# Substitutions in an antibody Fv against a phage associated protein

The starting design was an antibody Fv whose loops lay across a largely helical face of its target, a phage associated protein. Nothing was measured: all structures and effects on binding were computed.

Target sequence: MNYIHFFSVELPDFMARNNQVAQTLGFGSERYWFWTVDAIAEICKKYHDDELVVKQFGLLFEWLEKQAEGVAQ

Starting design: VH: EVQLVQSGAEVKKPGESLKISCKGSGYDFTKYPIAWVRQMPGKGLEWMGMIFPDDSDARYSPSFQGQVTISADKSITTAYLQWSSLKASDTAMYYCARLPYGLSRGRAYWGQGTLVTVSS VL: DIVMTQTPLSSPVTLGQPASISCRSSQSLLFELLNYGLSWLQQRPGQPPRLLIYKASNRASGVPDRFSGSGAGTDFTLKISRVEAEDVGVYYCMQTLQRPATFGGGTKVEIK

Folding the sequences together gives this model.
């Protein structure tokens, strides 16, 4: 397992793509959430459901959900 | 207020086509997907698929892919569920719903159901 | 697909006593996130389903506080602290986190 690559490349790339998709689809929209969940699932599968990778995305998803509560309509 | 009003009960024979409807009101129809859920007699709930009305992007459960067509006409705020050739096993109650897909959303709305009976 | 397994299939309860319903998800790569899309539905006889609980533990608007949800990961529980006659019906867990959305098999709550 290459955790340096995950934290230095994979995770930053995910965050950049997530920001772009949030602007395109609307942050907190149902399309945005479907995209976000699918993207997380693909990365977790790529890392064979590694516990650290899964827990990191759990933390990130909690943060994103909390931010979306501030935008809820 | 948000309402989903479905078309009336249908009695059909095997091999016939059918299109049932779900009219949404009280909200921006184009902002939220509509799902179709089947409930066979005496059985539980099954998600059939969903549609985003703004661009008619329909997604299906693997069990229903190719078995039904989900469509929408946003000009009359209506979603549809359609069979080209009904089978007796299609006898069920069919619900349309706005399900709580958004993680920050705590709302769901269900139509009253459309009973479809298919028998010789 | 995320498989949702409910137990028990039937829960006969004395009026005024508690009921507890369990829902377990299949082991999926998203189990850490599942509670964000985990809901409980009530279906009274002859009626469409009704949302009771969303995000595993939040009551929907208008739902009495005798209904509570809990759990995380793959194990979730719906509790009714004091069953009333109007609570008779079938209860479903449902996940809407990932497509296809999936439901548990249902638990029939009835007064004995």

Numbering runs sequentially along each chain, without an antibody scheme. The heavy chain gathered around target Glu30, Arg31 and Phe34. Light CDR-L1 covered a nonpolar stretch including target Ile40, Ala41 and Phe61, while light Lys55 and Arg99 formed salt bridges. Each candidate was compared with the parent sequence, the best design up to that point.

## Heavy Tyr32Asn and light Lys55His

Asparagine in place of heavy Tyr32, with histidine in place of light Lys55, left the predicted hold on the target looser. The CDR-L2 lysine had formed salt bridges with target Glu65 and Glu69, whereas the shorter, mostly neutral histidine only grazed Glu65. Heavy position 32 made little contact either way, so lost charge pairing was the likelier cause.

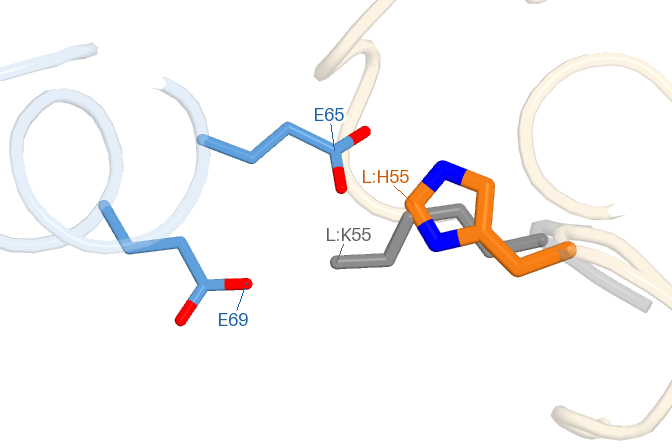
Histidine in place of light Lys55 near target Glu65 and Glu69, with the old side chain gray, the new one orange and target residues blue. Here and below, any dashes link polar atoms that lie close in one sampled model; the discussion ignores those that don't recur across predictions.

## Heavy Pro33Tyr and Phe52Gln

What tyrosine in place of heavy Pro33 and glutamine in place of heavy Phe52 produced was far weaker predicted binding. The proline had rested on target Glu30, and the phenylalanine on target Arg31 and Phe34. The candidate could not be placed reliably, leaving its contacts unknown.

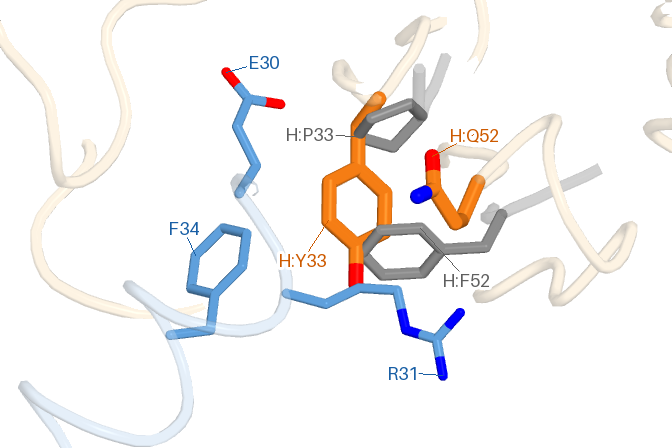
Tyrosine and glutamine in place of heavy Pro33 and Phe52, with target Glu30, Arg31 and Phe34.

## Heavy Phe52Glu and light Leu97Phe

Glutamate in place of heavy Phe52, with phenylalanine in place of light Leu97, meant a computed loss for complex formation. The glutamate scarcely reached target Arg31 and Phe34, while the new light-chain ring kept target Val37 and added Phe61. Aromatic packing in CDR-H2 probably mattered more than that addition.

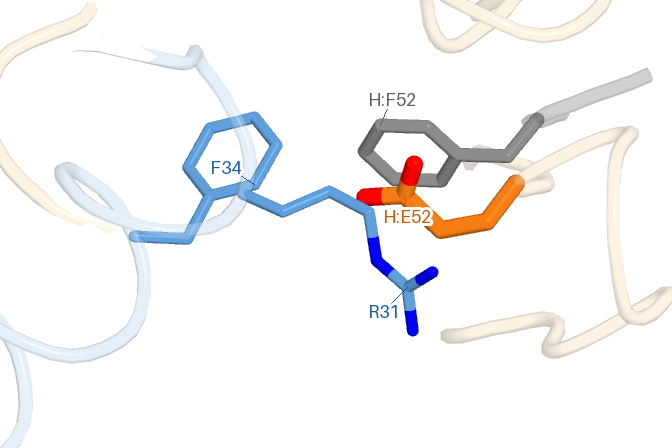
Glutamate in place of heavy Phe52, with target Arg31 and Phe34.

## Heavy Phe52Arg and light Phe31Thr

Versus the parent sequence, the candidate with arginine in place of heavy Phe52 and threonine in place of light Phe31 was predicted to bind far more weakly. No dependable binding arrangement emerged. Light Phe31 had only brushed target Val54, so suspicion again fell on removing the ring against target Arg31 and Phe34.

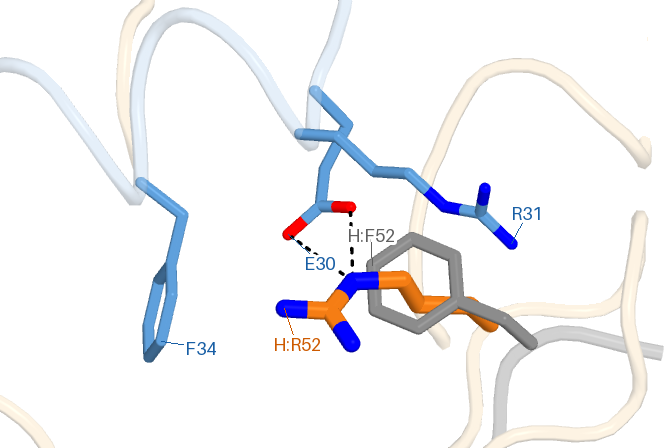
Arginine in place of heavy Phe52, with target Glu30, Arg31 and Phe34.

## Light Leu33Phe and Arg99Tyr

Phenylalanine in place of light Leu33 and tyrosine in place of light Arg99 loosened the modelled hold. Position 33 moved from target Ile40 and Phe61 to Val54 and Gly58, suggesting that the ring fitted the original site poorly. The tyrosine kept target Phe34 but lost the salt bridge to Asp38, and light Lys55 parted from target Glu69.

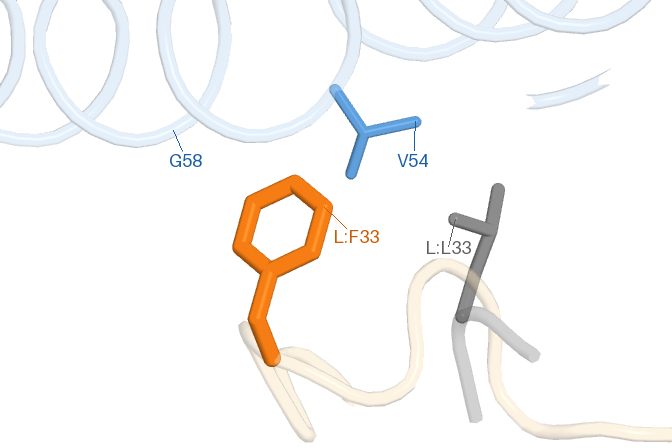
Phenylalanine in place of light Leu33 near target Val54 and Gly58, with the old binder overlaid on the new pose.

## Light Leu33Ile and Arg99Leu

Isoleucine in place of light Leu33 and leucine in place of light Arg99 produced tighter predicted binding, and both entered the parent sequence. The isoleucine kept target Phe61 but not Ile40, and the CDR-L3 leucine kept target Phe34 without the Asp38 salt bridge. Light Leu29 gained packing on target Lys45, and light Leu30 on target Val37, so better seating may have outweighed the losses.

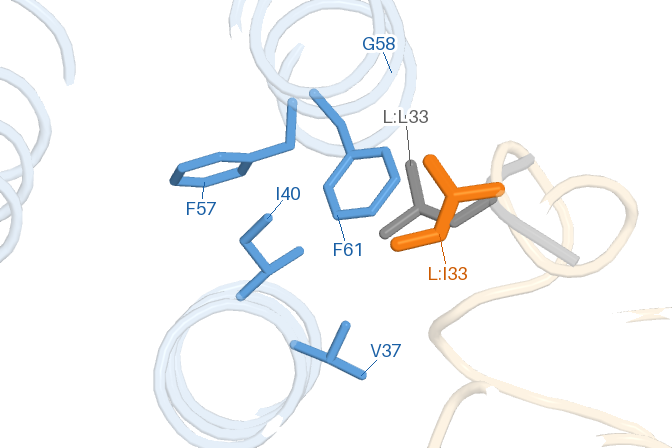
Isoleucine in place of light Leu33, with target Val37, Ile40, Phe57, Gly58 and Phe61.

## Light Leu29Asn

For complex formation, the computed consequence of asparagine in place of light Leu29 was a gain. Leucine had lain against target Ala41, Cys44, Lys45 and Asp49. Asparagine stayed against Ala41 and hydrogen-bonded to its backbone, while light Ser28 gained a hydrogen bond to target Asp49. A small amide apparently suited this partly polar patch, and it was carried forward.

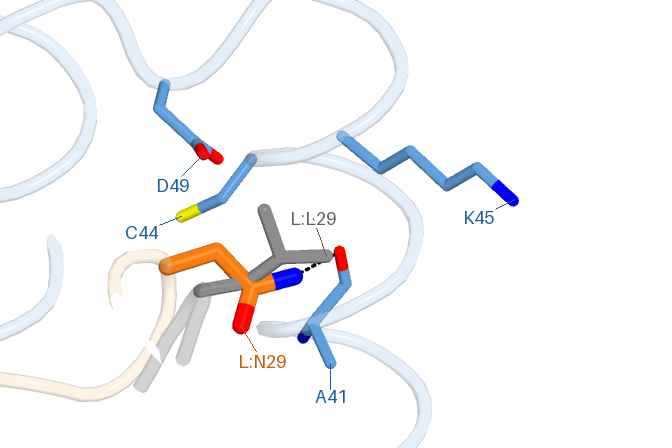
Asparagine in place of light Leu29, with target Ala41, Cys44, Lys45 and Asp49.

## Light Asn29Thr and Lys55Asn

Against the new parent sequence, threonine in place of light Asn29 with asparagine in place of light Lys55 gave a weaker predicted binder. Threonine exchanged target Ala41 for Val54 and a hydrogen bond to Asp49. Light position 55 lost its salt bridge to target Glu65, so either substitution could have been responsible.

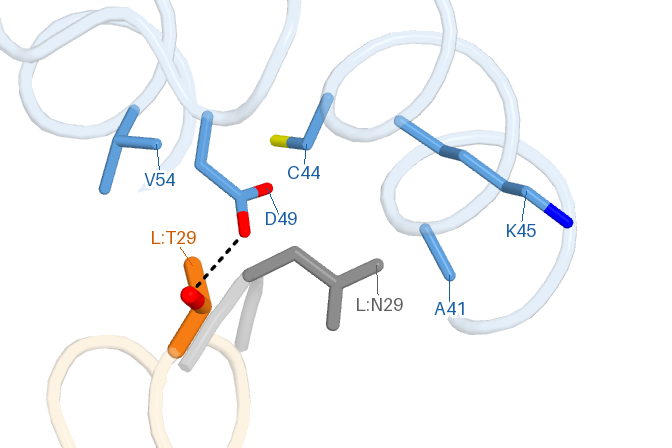
Threonine in place of light Asn29, with target Ala41, Cys44, Lys45, Asp49 and Val54.

## Heavy Pro33Arg and Asp57Gln

Arginine in place of heavy Pro33 and glutamine in place of heavy Asp57 left the expected hold looser. Arginine replaced packing on target Glu30 with hydrogen bonds and a salt bridge, but glutamine gave up a salt bridge to target Arg31. Heavy Met50 also left target Phe34, and heavy Tyr101 left target Glu30. The new polar contacts seemingly could not repay these losses.

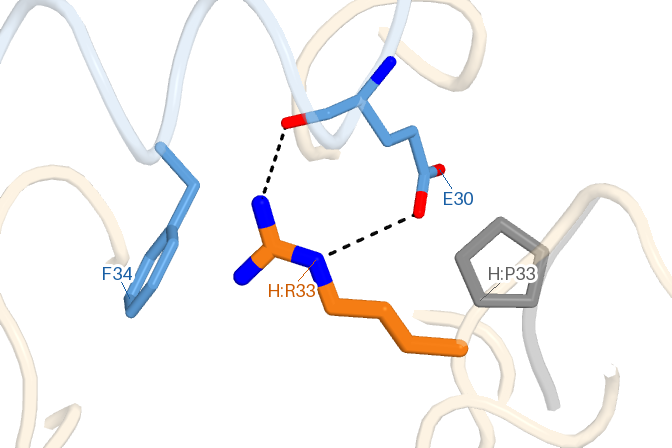
Arginine in place of heavy Pro33, with target Glu30 and Phe34.

## Heavy Asp55Leu and light Glu32Ile

What leucine in place of heavy Asp55 and isoleucine in place of light Glu32 produced was essentially unaltered predicted binding, and neither was kept. Their respective salt bridges to target Arg31 and target Lys55 disappeared. The isoleucine retained target Val54 and added Gly58, nonpolar packing that may have compensated.

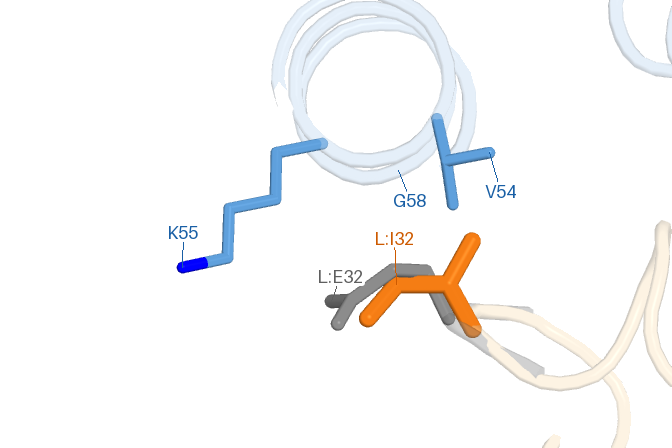
Isoleucine in place of light Glu32, with target Val54, Lys55 and Gly58.

## Heavy Asp55Gly and light Leu30Asp

Glycine in place of heavy Asp55, with aspartate in place of light Leu30, brought a loss in modelled complex formation. Glycine dropped the salt bridge to target Arg31. Aspartate abandoned target Val37 and Ala41, and neighbouring light Asn29 lost Ala41 too. That nonpolar surface was probably a poor home for a charge.

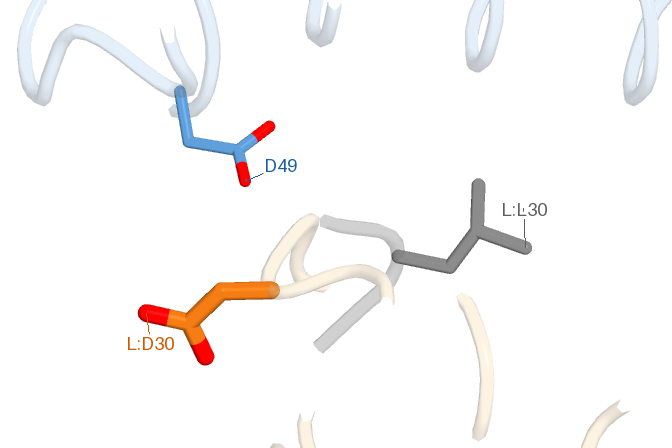
Aspartate in place of light Leu30 near target Asp49, with the old binder overlaid on the new pose.

## Light Ile33Tyr and Lys55Tyr

Versus the parent sequence, the candidate with tyrosine in place of both light Ile33 and light Lys55 was a far weaker predicted binder. Position 33 still met target Phe61, while position 55 traded its salt bridge with target Glu65 for a hydrogen bond. Light Ser28 and Asn29 lost their contacts with target Asp49 and Ala41, suggesting that added bulk unsettled CDR-L1.

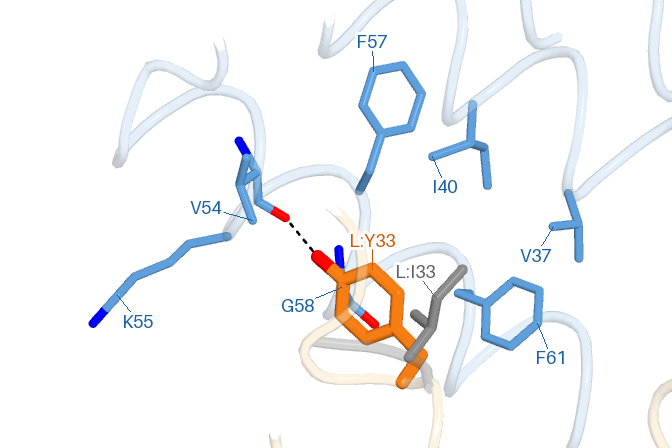
Tyrosine in place of light Ile33, with target Val37, Ile40, Val54, Lys55, Phe57, Gly58 and Phe61.

## Heavy Ile34Leu and light Leu30Ile

Leucine in place of heavy Ile34 and isoleucine in place of light Leu30 tightened the predicted hold, and both joined the parent sequence. Heavy position 34 made no lasting target contact, and light position 30 kept target Val37 and Ala41. Light Asn29 gained target Lys45 and switched its hydrogen bond from Ala41 to Asp49, which light Ser28 released. These small shifts did not clearly explain the gain.

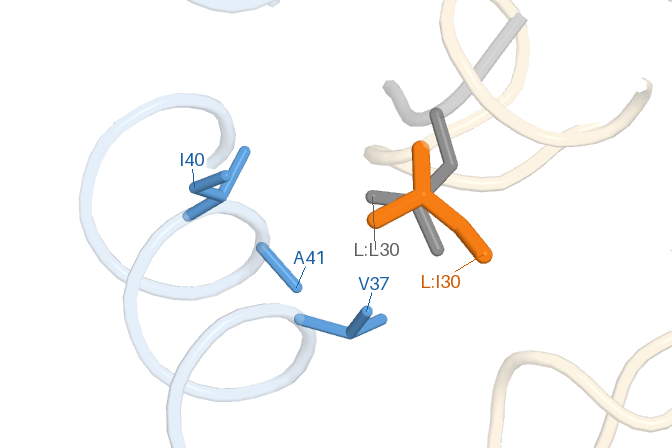
Isoleucine in place of light Leu30, with target Val37, Ile40 and Ala41.

## Heavy Pro33Ala and light Asn29Met

Alanine in place of heavy Pro33 and methionine in place of light Asn29 produced weaker computed binding. Alanine exchanged packing on target Glu30 for a backbone hydrogen bond. Methionine kept target Ala41 and Lys45 but lost the hydrogen bond to Asp49, consistent with a preference for the amide here.

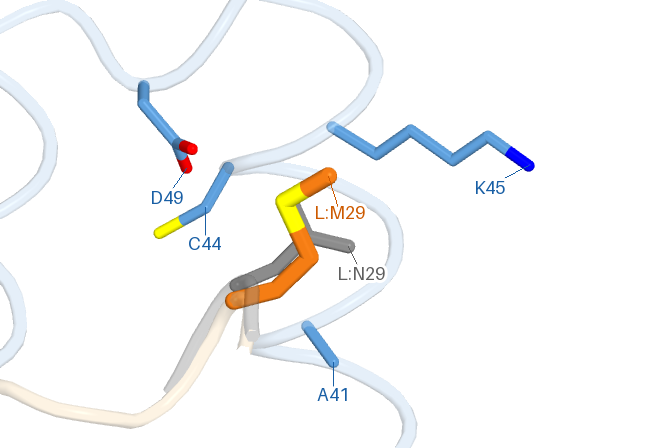
Methionine in place of light Asn29, with target Ala41, Cys44, Lys45 and Asp49.

## Light Ile33Leu and Gln98Leu

With leucine in place of both light Ile33 and light Gln98, the predicted consequence for complex formation was a loss. Position 33 touched target Ile40 and Phe61 before and after. Position 98 exchanged a hydrogen bond to target Asp38 for packing on Val37, perhaps depriving the acid of a useful partner.

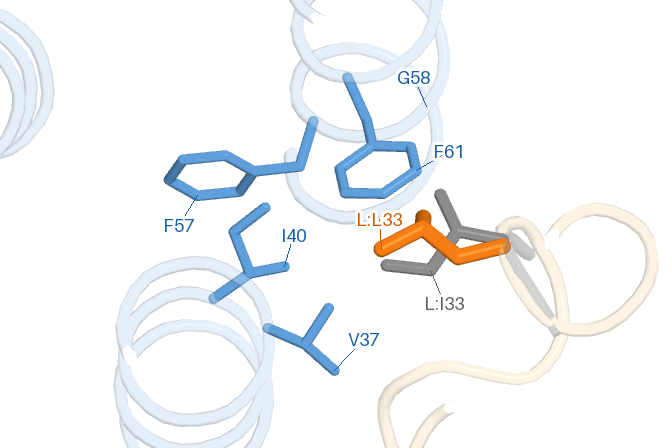
Leucine in place of light Ile33, with target Val37, Ile40, Phe57, Gly58 and Phe61.

## Heavy Tyr32Asp

The candidate with aspartate in place of heavy Tyr32 was expected to bind about as well as the parent sequence, and was not kept. Tyrosine had only skimmed target Glu30. Aspartate put a like charge nearby, apparently tolerated at this marginal contact.

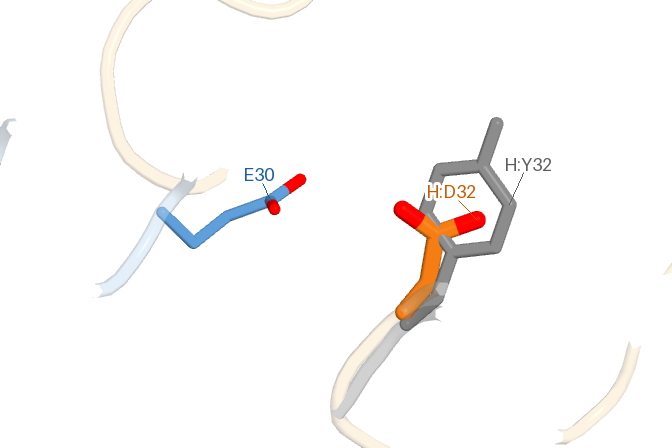
Aspartate in place of heavy Tyr32, with target Glu30.

## Heavy Arg105Val

Valine in place of heavy Arg105 left the modelled hold much as it was, and the parent sequence stood. The CDR-H3 arginine had hardly reached target Ala72, and valine made no stable contact, so there was probably little to lose.

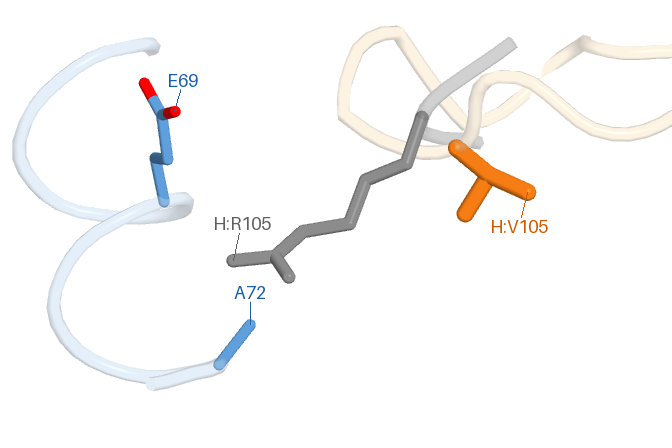
Valine in place of heavy Arg105, with target Glu69 and Ala72.

## Heavy Tyr101Leu

What leucine in place of heavy Tyr101 produced was roughly unchanged predicted binding, and it was not adopted. Leucine kept target Phe34 but lost Glu30, and heavy Leu103 left target Trp33. Heavy Arg105 gained a salt bridge to target Glu65 and packing on Glu69, possibly balancing the losses.

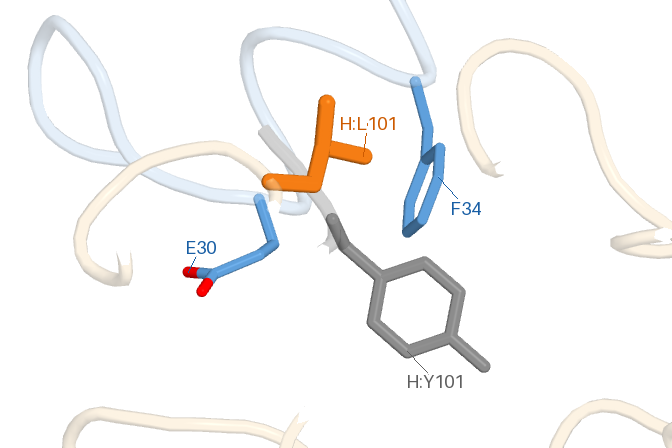
Leucine in place of heavy Tyr101, with target Glu30 and Phe34.

## The resulting design

The best design carried leucine in place of heavy Ile34 and, in the light chain, asparagine in place of Leu29, isoleucine in place of Leu30 and Leu33, and leucine in place of Arg99. It was predicted to bind far better than the start, with a confidently modelled interface.

Final sequence: VH: EVQLVQSGAEVKKPGESLKISCKGSGYDFTKYPLAWVRQMPGKGLEWMGMIFPDDSDARYSPSFQGQVTISADKSITTAYLQWSSLKASDTAMYYCARLPYGLSRGRAYWGQGTLVTVSS VL: DIVMTQTPLSSPVTLGQPASISCRSSQSNIFEILNYGLSWLQQRPGQPPRLLIYKASNRASGVPDRFSGSGAGTDFTLKISRVEAEDVGVYYCMQTLQLPATFGGGTKVEIK

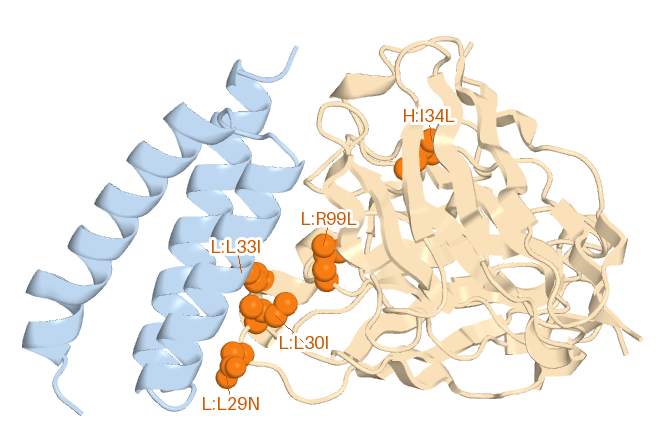
The whole final complex, with the target pale blue, the binder pale orange and side chains that differ from the start as orange spheres.

## What this target wants from a binder

In the heavy chain, the predictions favored aromatic Phe52 against target Arg31 and Phe34, with acidic CDR-H2 residues nearby and Pro33 on target Glu30. In the light chain, they favored isoleucines at 30 and 33 over target Val37, Ile40, Ala41 and Phe61, and Leu99 on target Phe34. Around this packing, the preferred polar partners were light Asn29 for target Asp49, light Gln98 for target Asp38 and light Lys55 for target Glu65.

Predicted binding fell in candidates with polar or charged residues at heavy 52, rings at light 33, an acid at light 30 or no lysine at light 55. Those substitutions all came in pairs, so their individual roles remain inferences. Heavy 32, 101 and 105 each tolerated a lone substitution without predicted gain.